The target is a type II toxin-antitoxin system RelE/ParE family toxin from Eggerthellaceae.

Target sequence: MEIRFYTLPSGGCPVEDYLDGLDARARDKTLRSVMLLREYGPLLREPDSKHLEDGIFELRTAVGGYAGRVLYFFRDGGTAVLTHGFAKRGRKTPRREIERAKRYRSDDLGREGFA

Starting minibinder: MKKRLTIKLENYTLEDLKNPKVVKELKRIIREAKKNGHVVGSITLPSNLSIEKAGEFMGRFLEIKRAAKKQ

Modelled complex:
Amino acid sequence: MEIRFYTLPSGGCPVEDYLDGLDARARDKTLRSVMLLREYGPLLREPDSKHLEDGIFELRTAVGGYAGRVLYFFRDGGTAVLTHGFAKRGRKTPRREIERAKRYRSDDLGREGFA
Amino acid sequence: MKKRLTIKLENYTLEDLKNPKVVKELKRIIREAKKNGHVVGSITLPSNLSIEKAGEFMGRFLEIKRAAKKQ
Repeated sequence: MEIRFYTLPSGGCPVEDYLDGLDARARDKTLRSVMLLREYGPLLREPDSKHLEDGIFELRTAVGGYAGRVLYFFRDGGTAVLTHGFAKRGRKTPRREIERAKRYRSDDLGREGFA
Repeated sequence: MKKRLTIKLENYTLEDLKNPKVVKELKRIIREAKKNGHVVGSITLPSNLSIEKAGEFMGRFLEIKRAAKKQ
């Protein structure tokens, strides 16, 4: 499975910004989770991943007292696209984060509709 | 509109990403793409890396990319 980070039309990268804000241990653990997704793709299951809704998935990372989430979706051609990351604050993924991932997916598909 | 570029690192090693000459060249490529209105949106990783080593490789590349933005 190929891994890609979603990029904004401006060229910014929400996943890179998220990773830059993590300490080294959380960042390393998050990248390990990303490589698990690369290795297993759609077969990745709890506790490392969960399907939220409508093809939006949640990649989970825990290290020490920190719990992080990276949302992603799959595209045809064997690619997983990571939209953005955030710190887990409650038991449920906030609606706003799911909607953000859907907006990024719509943007990504619209700009790369045939690629 | 910015185009998404893939940097192919299939034949690189983790040691290559620590080599100052290689790092300098990768930064130059990233900066040149940005000046031409392109975005480095993905890379192709070497095959046969363990999950741990693939994570290290990706992390090191992202450090190089970050450093290319700051000059």

All structures and outcomes here come from comparing computer predictions, not from measurements.

Q: What does Leu45→Met + Gly55→Ala, in a loop and helix 3 of the binder, do to the starting design?

A: It is predicted to stabilize the complex and becomes the baseline. Met45 lies against target Met35 and Arg38, as leucine did. Gly55 only grazed the target, whereas Ala55 rests on target Leu31 and Arg32. The added methyl group may fill a gap and steady the helix, though this mutant does not separate the two substitutions.

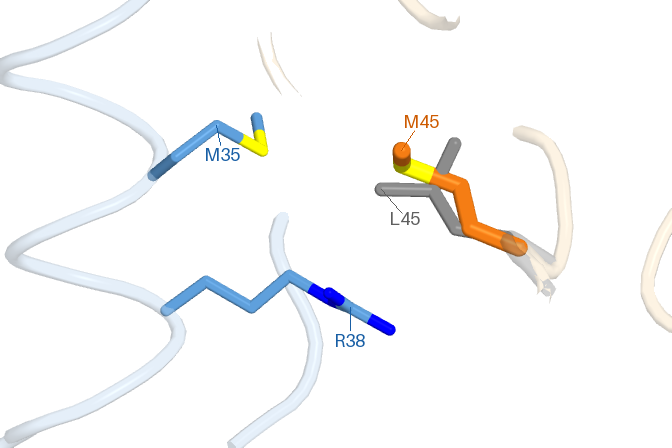
Binder Leu45→Met beside target Met35 and Arg38, with the old side chain gray, the new one orange and target residues blue. Only one of the repeated predictions is pictured each time, with dashes for its possible hydrogen bonds; the text follows the consensus of the predictions, so the two can differ.

Q: How does Leu62→Met + Lys65→Asn, both in helix 3, compare?

A: Predicted stability is essentially unchanged, so the baseline stays. Met62 extends its reach to target Leu19, while Asn65 replaces a salt bridge to target Glu16 with a hydrogen bond. The changes may offset each other, or both may matter little.

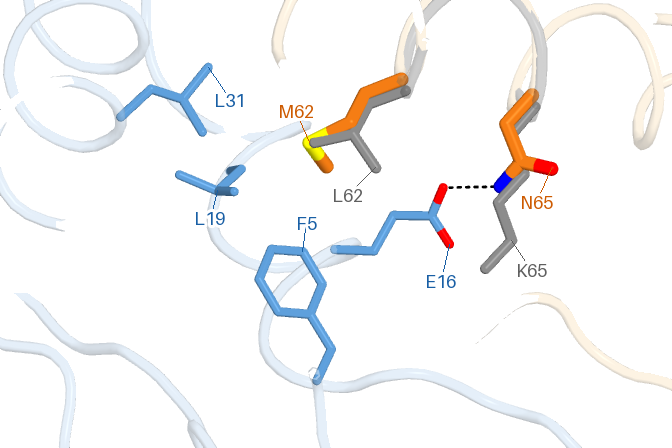
Binder Leu62→Met + Lys65→Asn with target Phe5, Glu16, Leu19 and Leu31.

Q: What about Arg4→Pro + Gly41→Ala, in strand 1 and a loop?

A: This mutant is predicted to stabilize the complex and is carried forward. Binder Arg4 formed a salt bridge with target Asp108 but also sat near the target's Arg4 and Arg111, so proline plausibly relieves repulsion. Ala41 nestles against target Arg4 and forms a backbone hydrogen bond with target Phe5. Binder Lys2 also gains backbone hydrogen bonds to target Pro9 and Arg111.

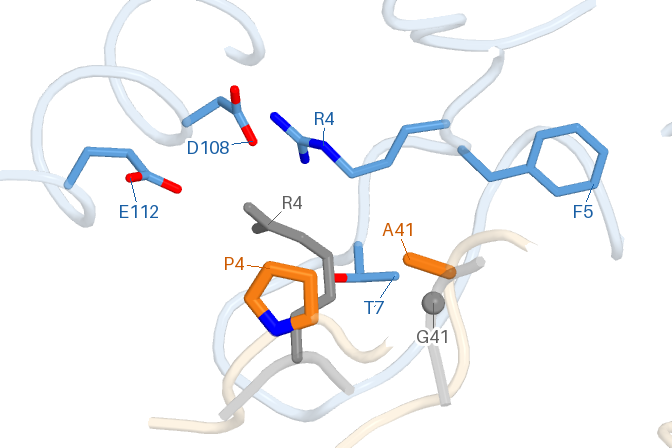
Binder Arg4→Pro + Gly41→Ala near target Arg4, Phe5 and Asp108.

Q: What follows from the loop substitutions Met45→Glu + Asn48→Gly?

A: They are predicted to destabilize the complex and are dropped. Glu45 makes a salt bridge with target Arg38 but gives up the packing against that residue and target Met35. Position 48 has no lasting contact either way, which suggests that nonpolar contact at 45 is worth more than a charge pair, although glycine could also loosen the loop.

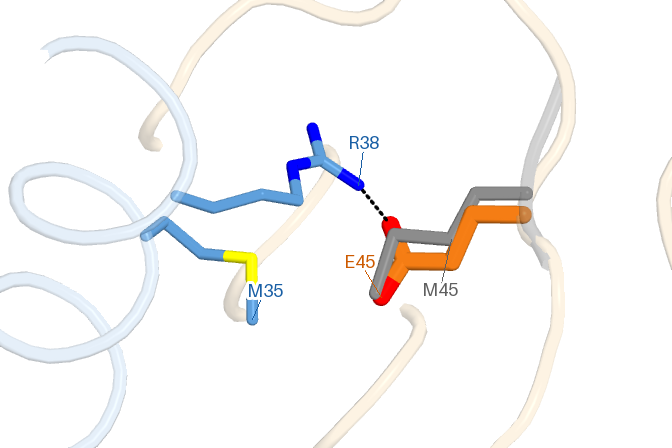
Binder Met45→Glu beside target Met35 and Arg38.

Q: How does Val39→Ser + Ala41→Asn, in strand 2 and the following loop, fare?

A: The prediction is a less stable complex, and the baseline stands. Ser39 hydrogen-bonds to target Thr7 in place of valine's packing against target Thr7 and Gly11. Asn41 keeps alanine's contacts, but binder Lys2 loses its hold on target Pro9, Gly11 and Arg111. The new polar contacts apparently do not repay these losses.

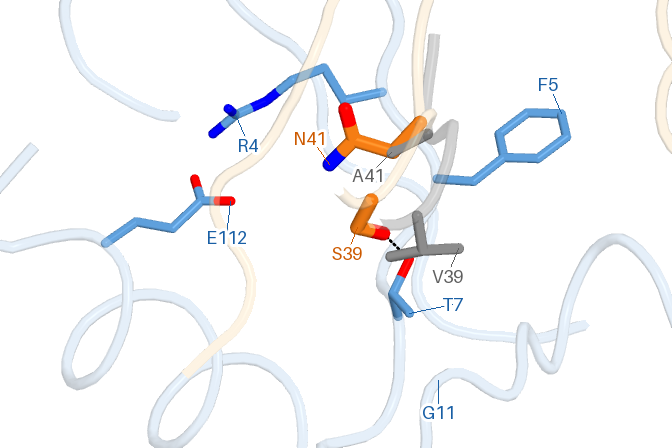
Binder Val39→Ser + Ala41→Asn with target Arg4, Phe5, Thr7 and Gly11.

Q: What if Ala41→Arg + Leu62→Lys adds positive charge to that loop and helix 3?

A: This is predicted to destabilize the complex greatly and is discarded. The binder cannot be placed reliably, so there are no new contacts to interpret. Arg41 might be repelled by target Arg4, and Lys62 would put a charge where leucine met target Phe5.

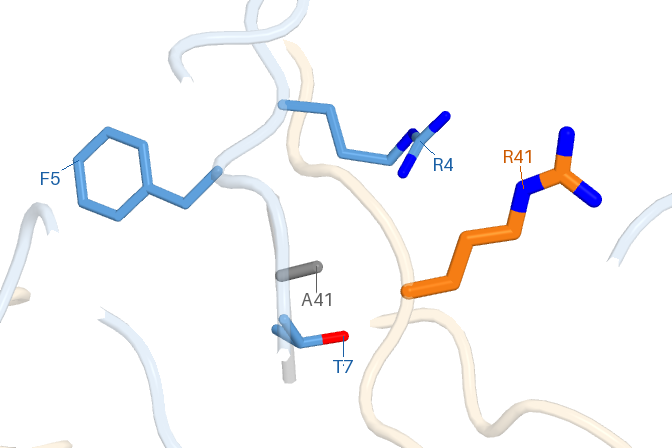
Binder Ala41→Arg, laid onto the earlier design's pose, near target Arg4, Phe5 and Thr7.

Q: And Ala41→Tyr + Lys65→Ala, in the same loop and helix?

A: Strong destabilization is predicted, so neither is kept. Tyr41 hydrogen-bonds to target Glu16 but loses the backbone bond to target Phe5, perhaps because the ring is too bulky for alanine's place. Ala65 cannot form a salt bridge with target Glu16, though binder Lys69 picks one up. Binder Lys2 again loses its backbone bonds.

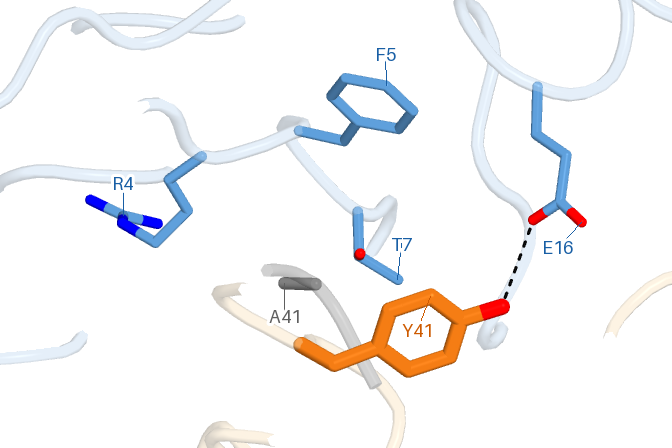
Binder Ala41→Tyr with target Arg4, Phe5, Thr7 and Glu16.

Q: What is the effect of Val39→Phe + Ser42→Lys, in strands 2 and 3?

A: The pair is predicted to destabilize the complex sharply and is set aside. Phe39 touches target Thr7 and Phe114 but not Gly11. Lys42 leaves target Arg4 for a salt bridge with target Glu2 and a hydrogen bond to the backbone of target Ala115. Binder Lys2 loses its contacts, so the larger side chains may displace the binder's N-terminal segment.

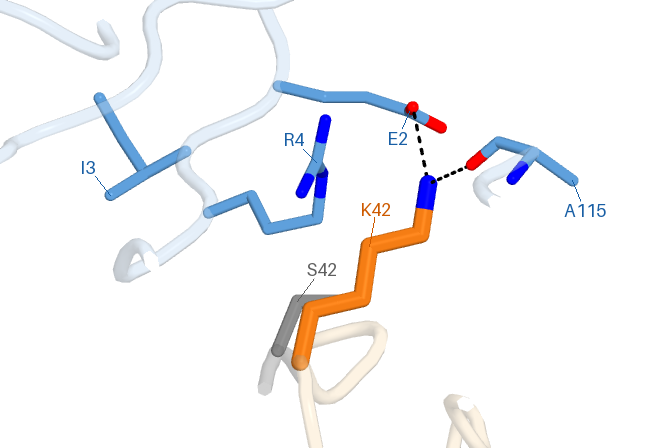
Binder Ser42→Lys near target Glu2, Ile3, Arg4 and Ala115.

Q: How does Lys2→Arg + Lys69→Arg, near the binder's two ends, turn out?

A: It leaves predicted stability about level and is not adopted. Arg2 keeps lysine's backbone bonds and adds contact with target Ser10, and Arg69 forms a salt bridge with target Asp20. These additions bring no clear benefit, possibly because water competes for such polar groups.

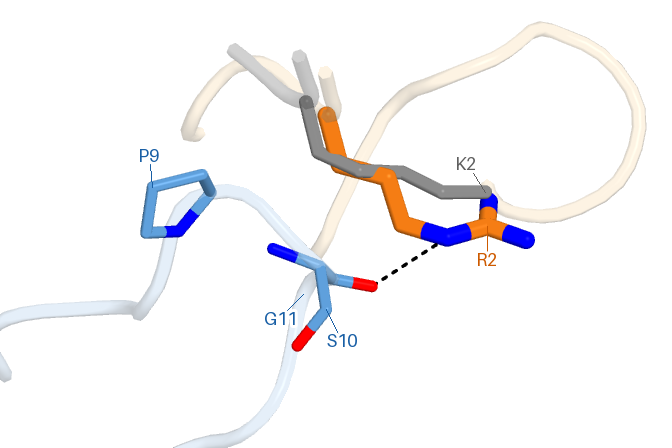
Binder Lys2→Arg beside target Pro9, Ser10 and Gly11.

Q: What happens when helix 3 takes Ala55→Met + Leu62→Tyr + Lys65→His?

A: The complex is predicted to be far less stable, and the baseline remains. Met55 reaches target Met35 and Leu36, Tyr62 leaves target Phe5 for Leu19, Asp20, Arg27 and Leu31, and His65 hydrogen-bonds to target Glu16. Meanwhile binder Lys2 loses its backbone bonds. Extra bulk on the helix may shift the whole binder at the expense of its N-terminus.

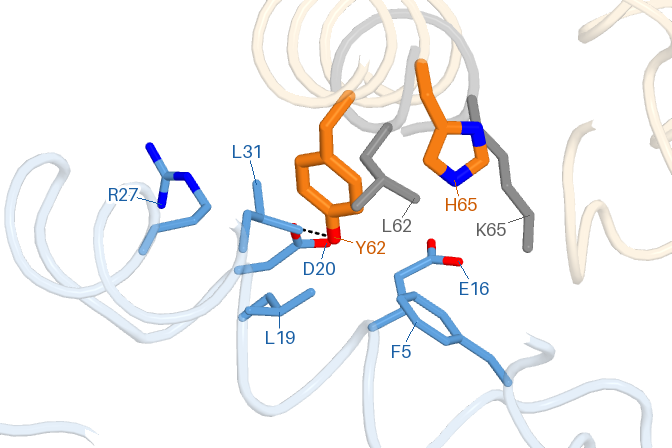
Binder Leu62→Tyr + Lys65→His among target Phe5, Glu16, Leu19, Asp20, Arg27 and Leu31.

Q: What of Ile51→Thr + Glu52→Arg + Leu62→Ala, also in helix 3?

A: This mutant is predicted to destabilize the complex severely and is dropped. Thr51 hydrogen-bonds to target Glu39 but loses touch with target Arg32. Arg52 puts a like charge beside that arginine, where glutamate made a salt bridge, and Ala62 no longer reaches target Phe5. Any of the three could contribute.

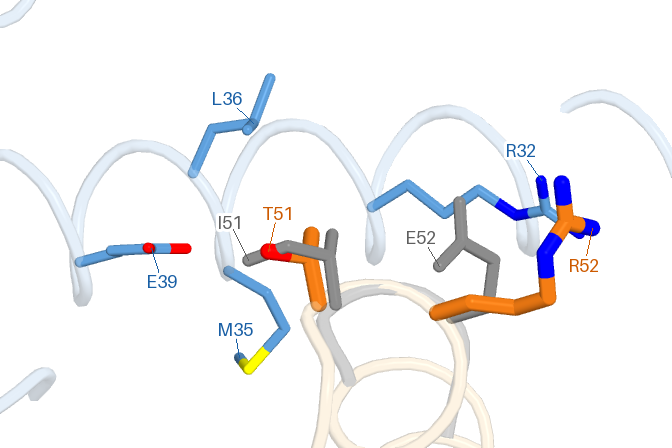
Binder Ile51→Thr + Glu52→Arg with target Arg32, Met35, Leu36 and Glu39.

Q: What does restoring two starting loop residues, Ala41→Gly + Met45→Leu, do?

A: It is predicted to destabilize the complex, so the baseline holds. Gly41 keeps the backbone bond to target Phe5 but no longer leans on target Arg4, and Leu45 here touches target Arg38 without Met35. Lost packing is a reasonable explanation, and glycine's flexibility may add to it.

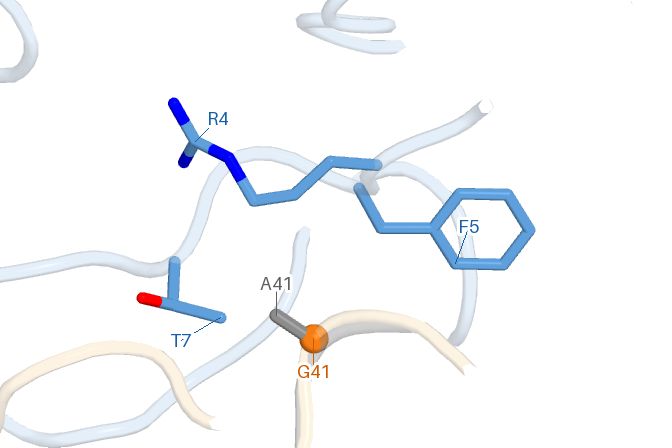
Binder Ala41→Gly near target Arg4, Phe5 and Thr7.

Q: How does Lys2→Phe + Ala54→Tyr + Lys65→His, in the N-terminal loop and helix 3, compare?

A: Together they are predicted to stabilize the complex, making this the new baseline. Phe2 preserves the backbone bonds and lies along target Ser10 and Gly11. Tyr54 spans target Met35 and Arg38, where alanine reached only Met35. His65 hydrogen-bonds to target Glu16 while binder Lys69 takes over the salt bridge. Broader aromatic packing may explain the gain, but no substitution is tested alone.

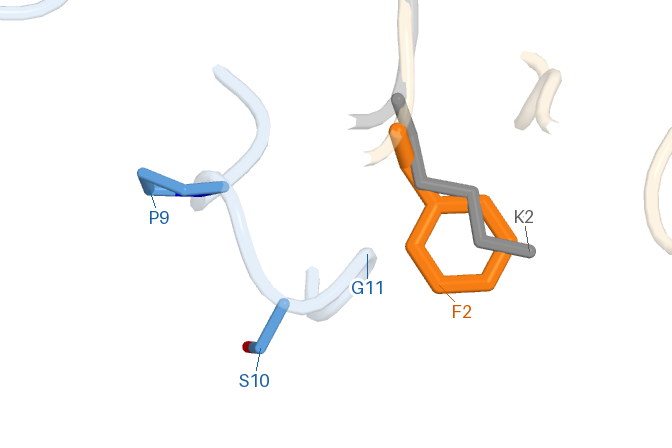
Binder Lys2→Phe beside target Pro9, Ser10 and Gly11.

Q: What comes of Pro4→Leu + Val39→Pro + Met45→Leu, in strands 1 and 2 and a loop?

A: A large destabilization is predicted, and none is retained. Leu4 gains contact with target Arg4, and Leu45 keeps methionine's partners. However, Pro39 loses target Gly11, and binder Phe2 comes away from target Pro9, Ser10 and Gly11. Proline lacks a backbone NH and may distort strand 2, though Leu4 could also disturb the N-terminus.

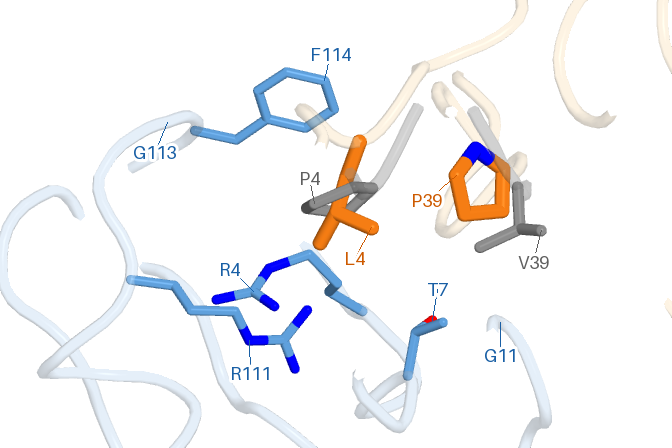
Binder Pro4→Leu + Val39→Pro near target Arg4, Thr7, Gly11 and Arg111.

Q: Where does Asn11→Gly + Met45→Leu, both in loops, leave the design?

A: Predicted stability hardly moves, and the baseline is kept. Position 11 makes no consistent contact with the target, and Leu45 covers target Met35 and Arg38 as methionine does. Either nonpolar side chain seems adequate at 45 in this background.

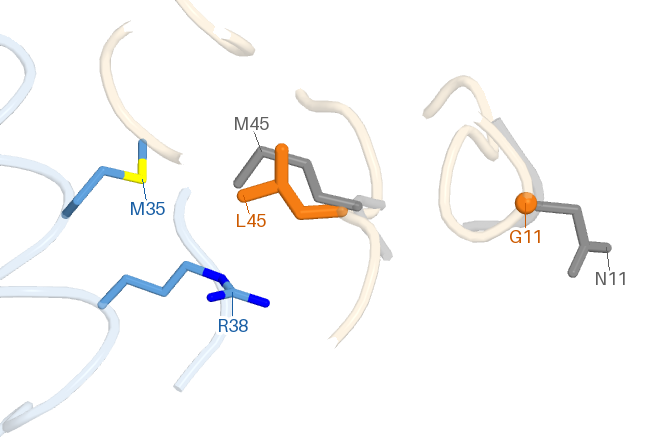
Binder Asn11→Gly + Met45→Leu, with target Met35 and Arg38.

Q: How about Met1→Val + Arg66→Phe, at the N-terminus and in helix 3?

A: The mutant is predicted to destabilize the complex and is not kept. Val1 still touches target Pro9. Phe66 presses against target Glu16 and Asp20, which arginine only brushed, and binder Leu62 loses target Phe5. A nonpolar ring is probably a poor partner for this acidic patch.

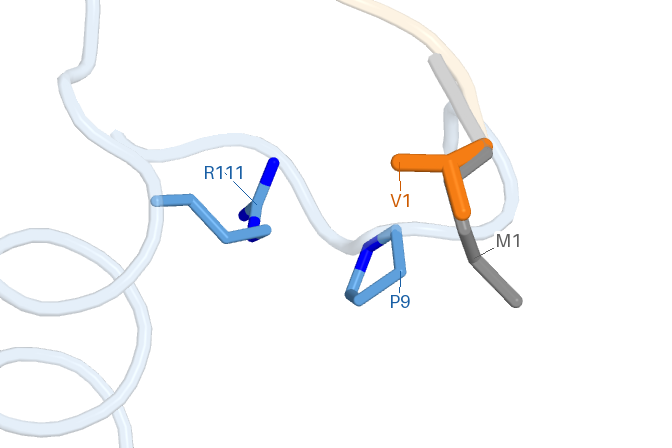
Binder Met1→Val near target Pro9 and Arg111.

Q: What results from Phe2→Tyr + Pro4→Ile, in the N-terminal loop and strand 1?

A: It is predicted to destabilize the complex, leaving the baseline in place. Tyr2 stays against target Ser10 and Gly11 but lacks the backbone bonds to target Pro9 and Arg111, and binder Met1 also loses target Pro9. Ile4 meets target Arg4, apparently without compensating. Proline may help by shaping the backbone, since it scarcely touches the target itself.

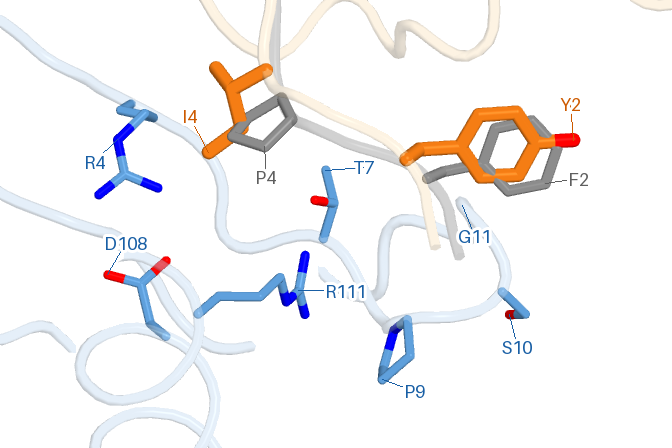
Binder Phe2→Tyr + Pro4→Ile with target Arg4, Pro9, Ser10, Gly11 and Arg111.

The best design overall carries Lys2→Phe + Arg4→Pro + Gly41→Ala + Leu45→Met + Ala54→Tyr + Gly55→Ala + Lys65→His. Its interface is modelled with confidence, and the complex is predicted to be far more stable than at the start.

Final sequence: MFKPLTIKLENYTLEDLKNPKVVKELKRIIREAKKNGHVVASITMPSNLSIEKYAEFMGRFLEIHRAAKKQ

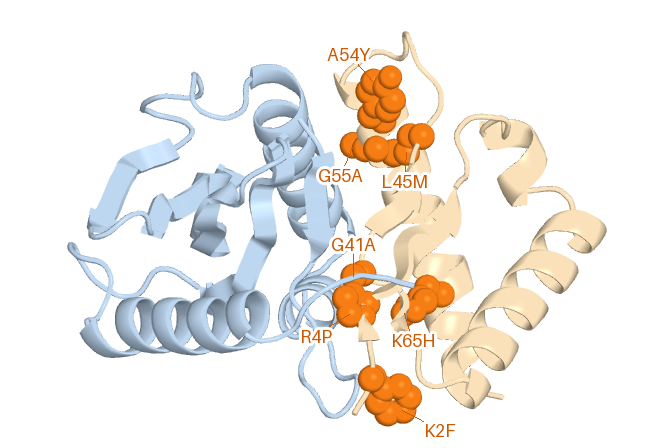
The whole final complex, with the target pale blue, the binder pale orange and side chains that differ from the start as orange spheres.

The predictions favor a binder that covers the target helix bearing Leu31, Met35 and Leu36 with largely nonpolar side chains: methionine or leucine at binder position 45, Ile51, Tyr54, a small Ala55 and Met58. Binder position 62 suits leucine or methionine against target Phe5. Around this patch, binder Glu52 pairs with target Arg32, while a hydrogen-bond donor at binder position 65 and a positive charge at 65 or 69 serve target Glu16.

They also favor backbone hydrogen bonds from binder position 2 to target Pro9 and Arg111, and from binder Ala41 to target Phe5. Position 2 keeps these bonds as lysine, arginine or phenylalanine, in designs with binder Pro4, Val39 and Ser42.

Because substitutions came in groups, the things to avoid are inferences: bulky side chains at binder positions 39, 41, 42 and 55, serine or proline at 39, charge at 45 or 62, positive charge facing the target's arginines, and a nonpolar ring at 66. Added side-chain contacts repeatedly fail to improve the predicted complex when the backbone bonds at position 2 are lost.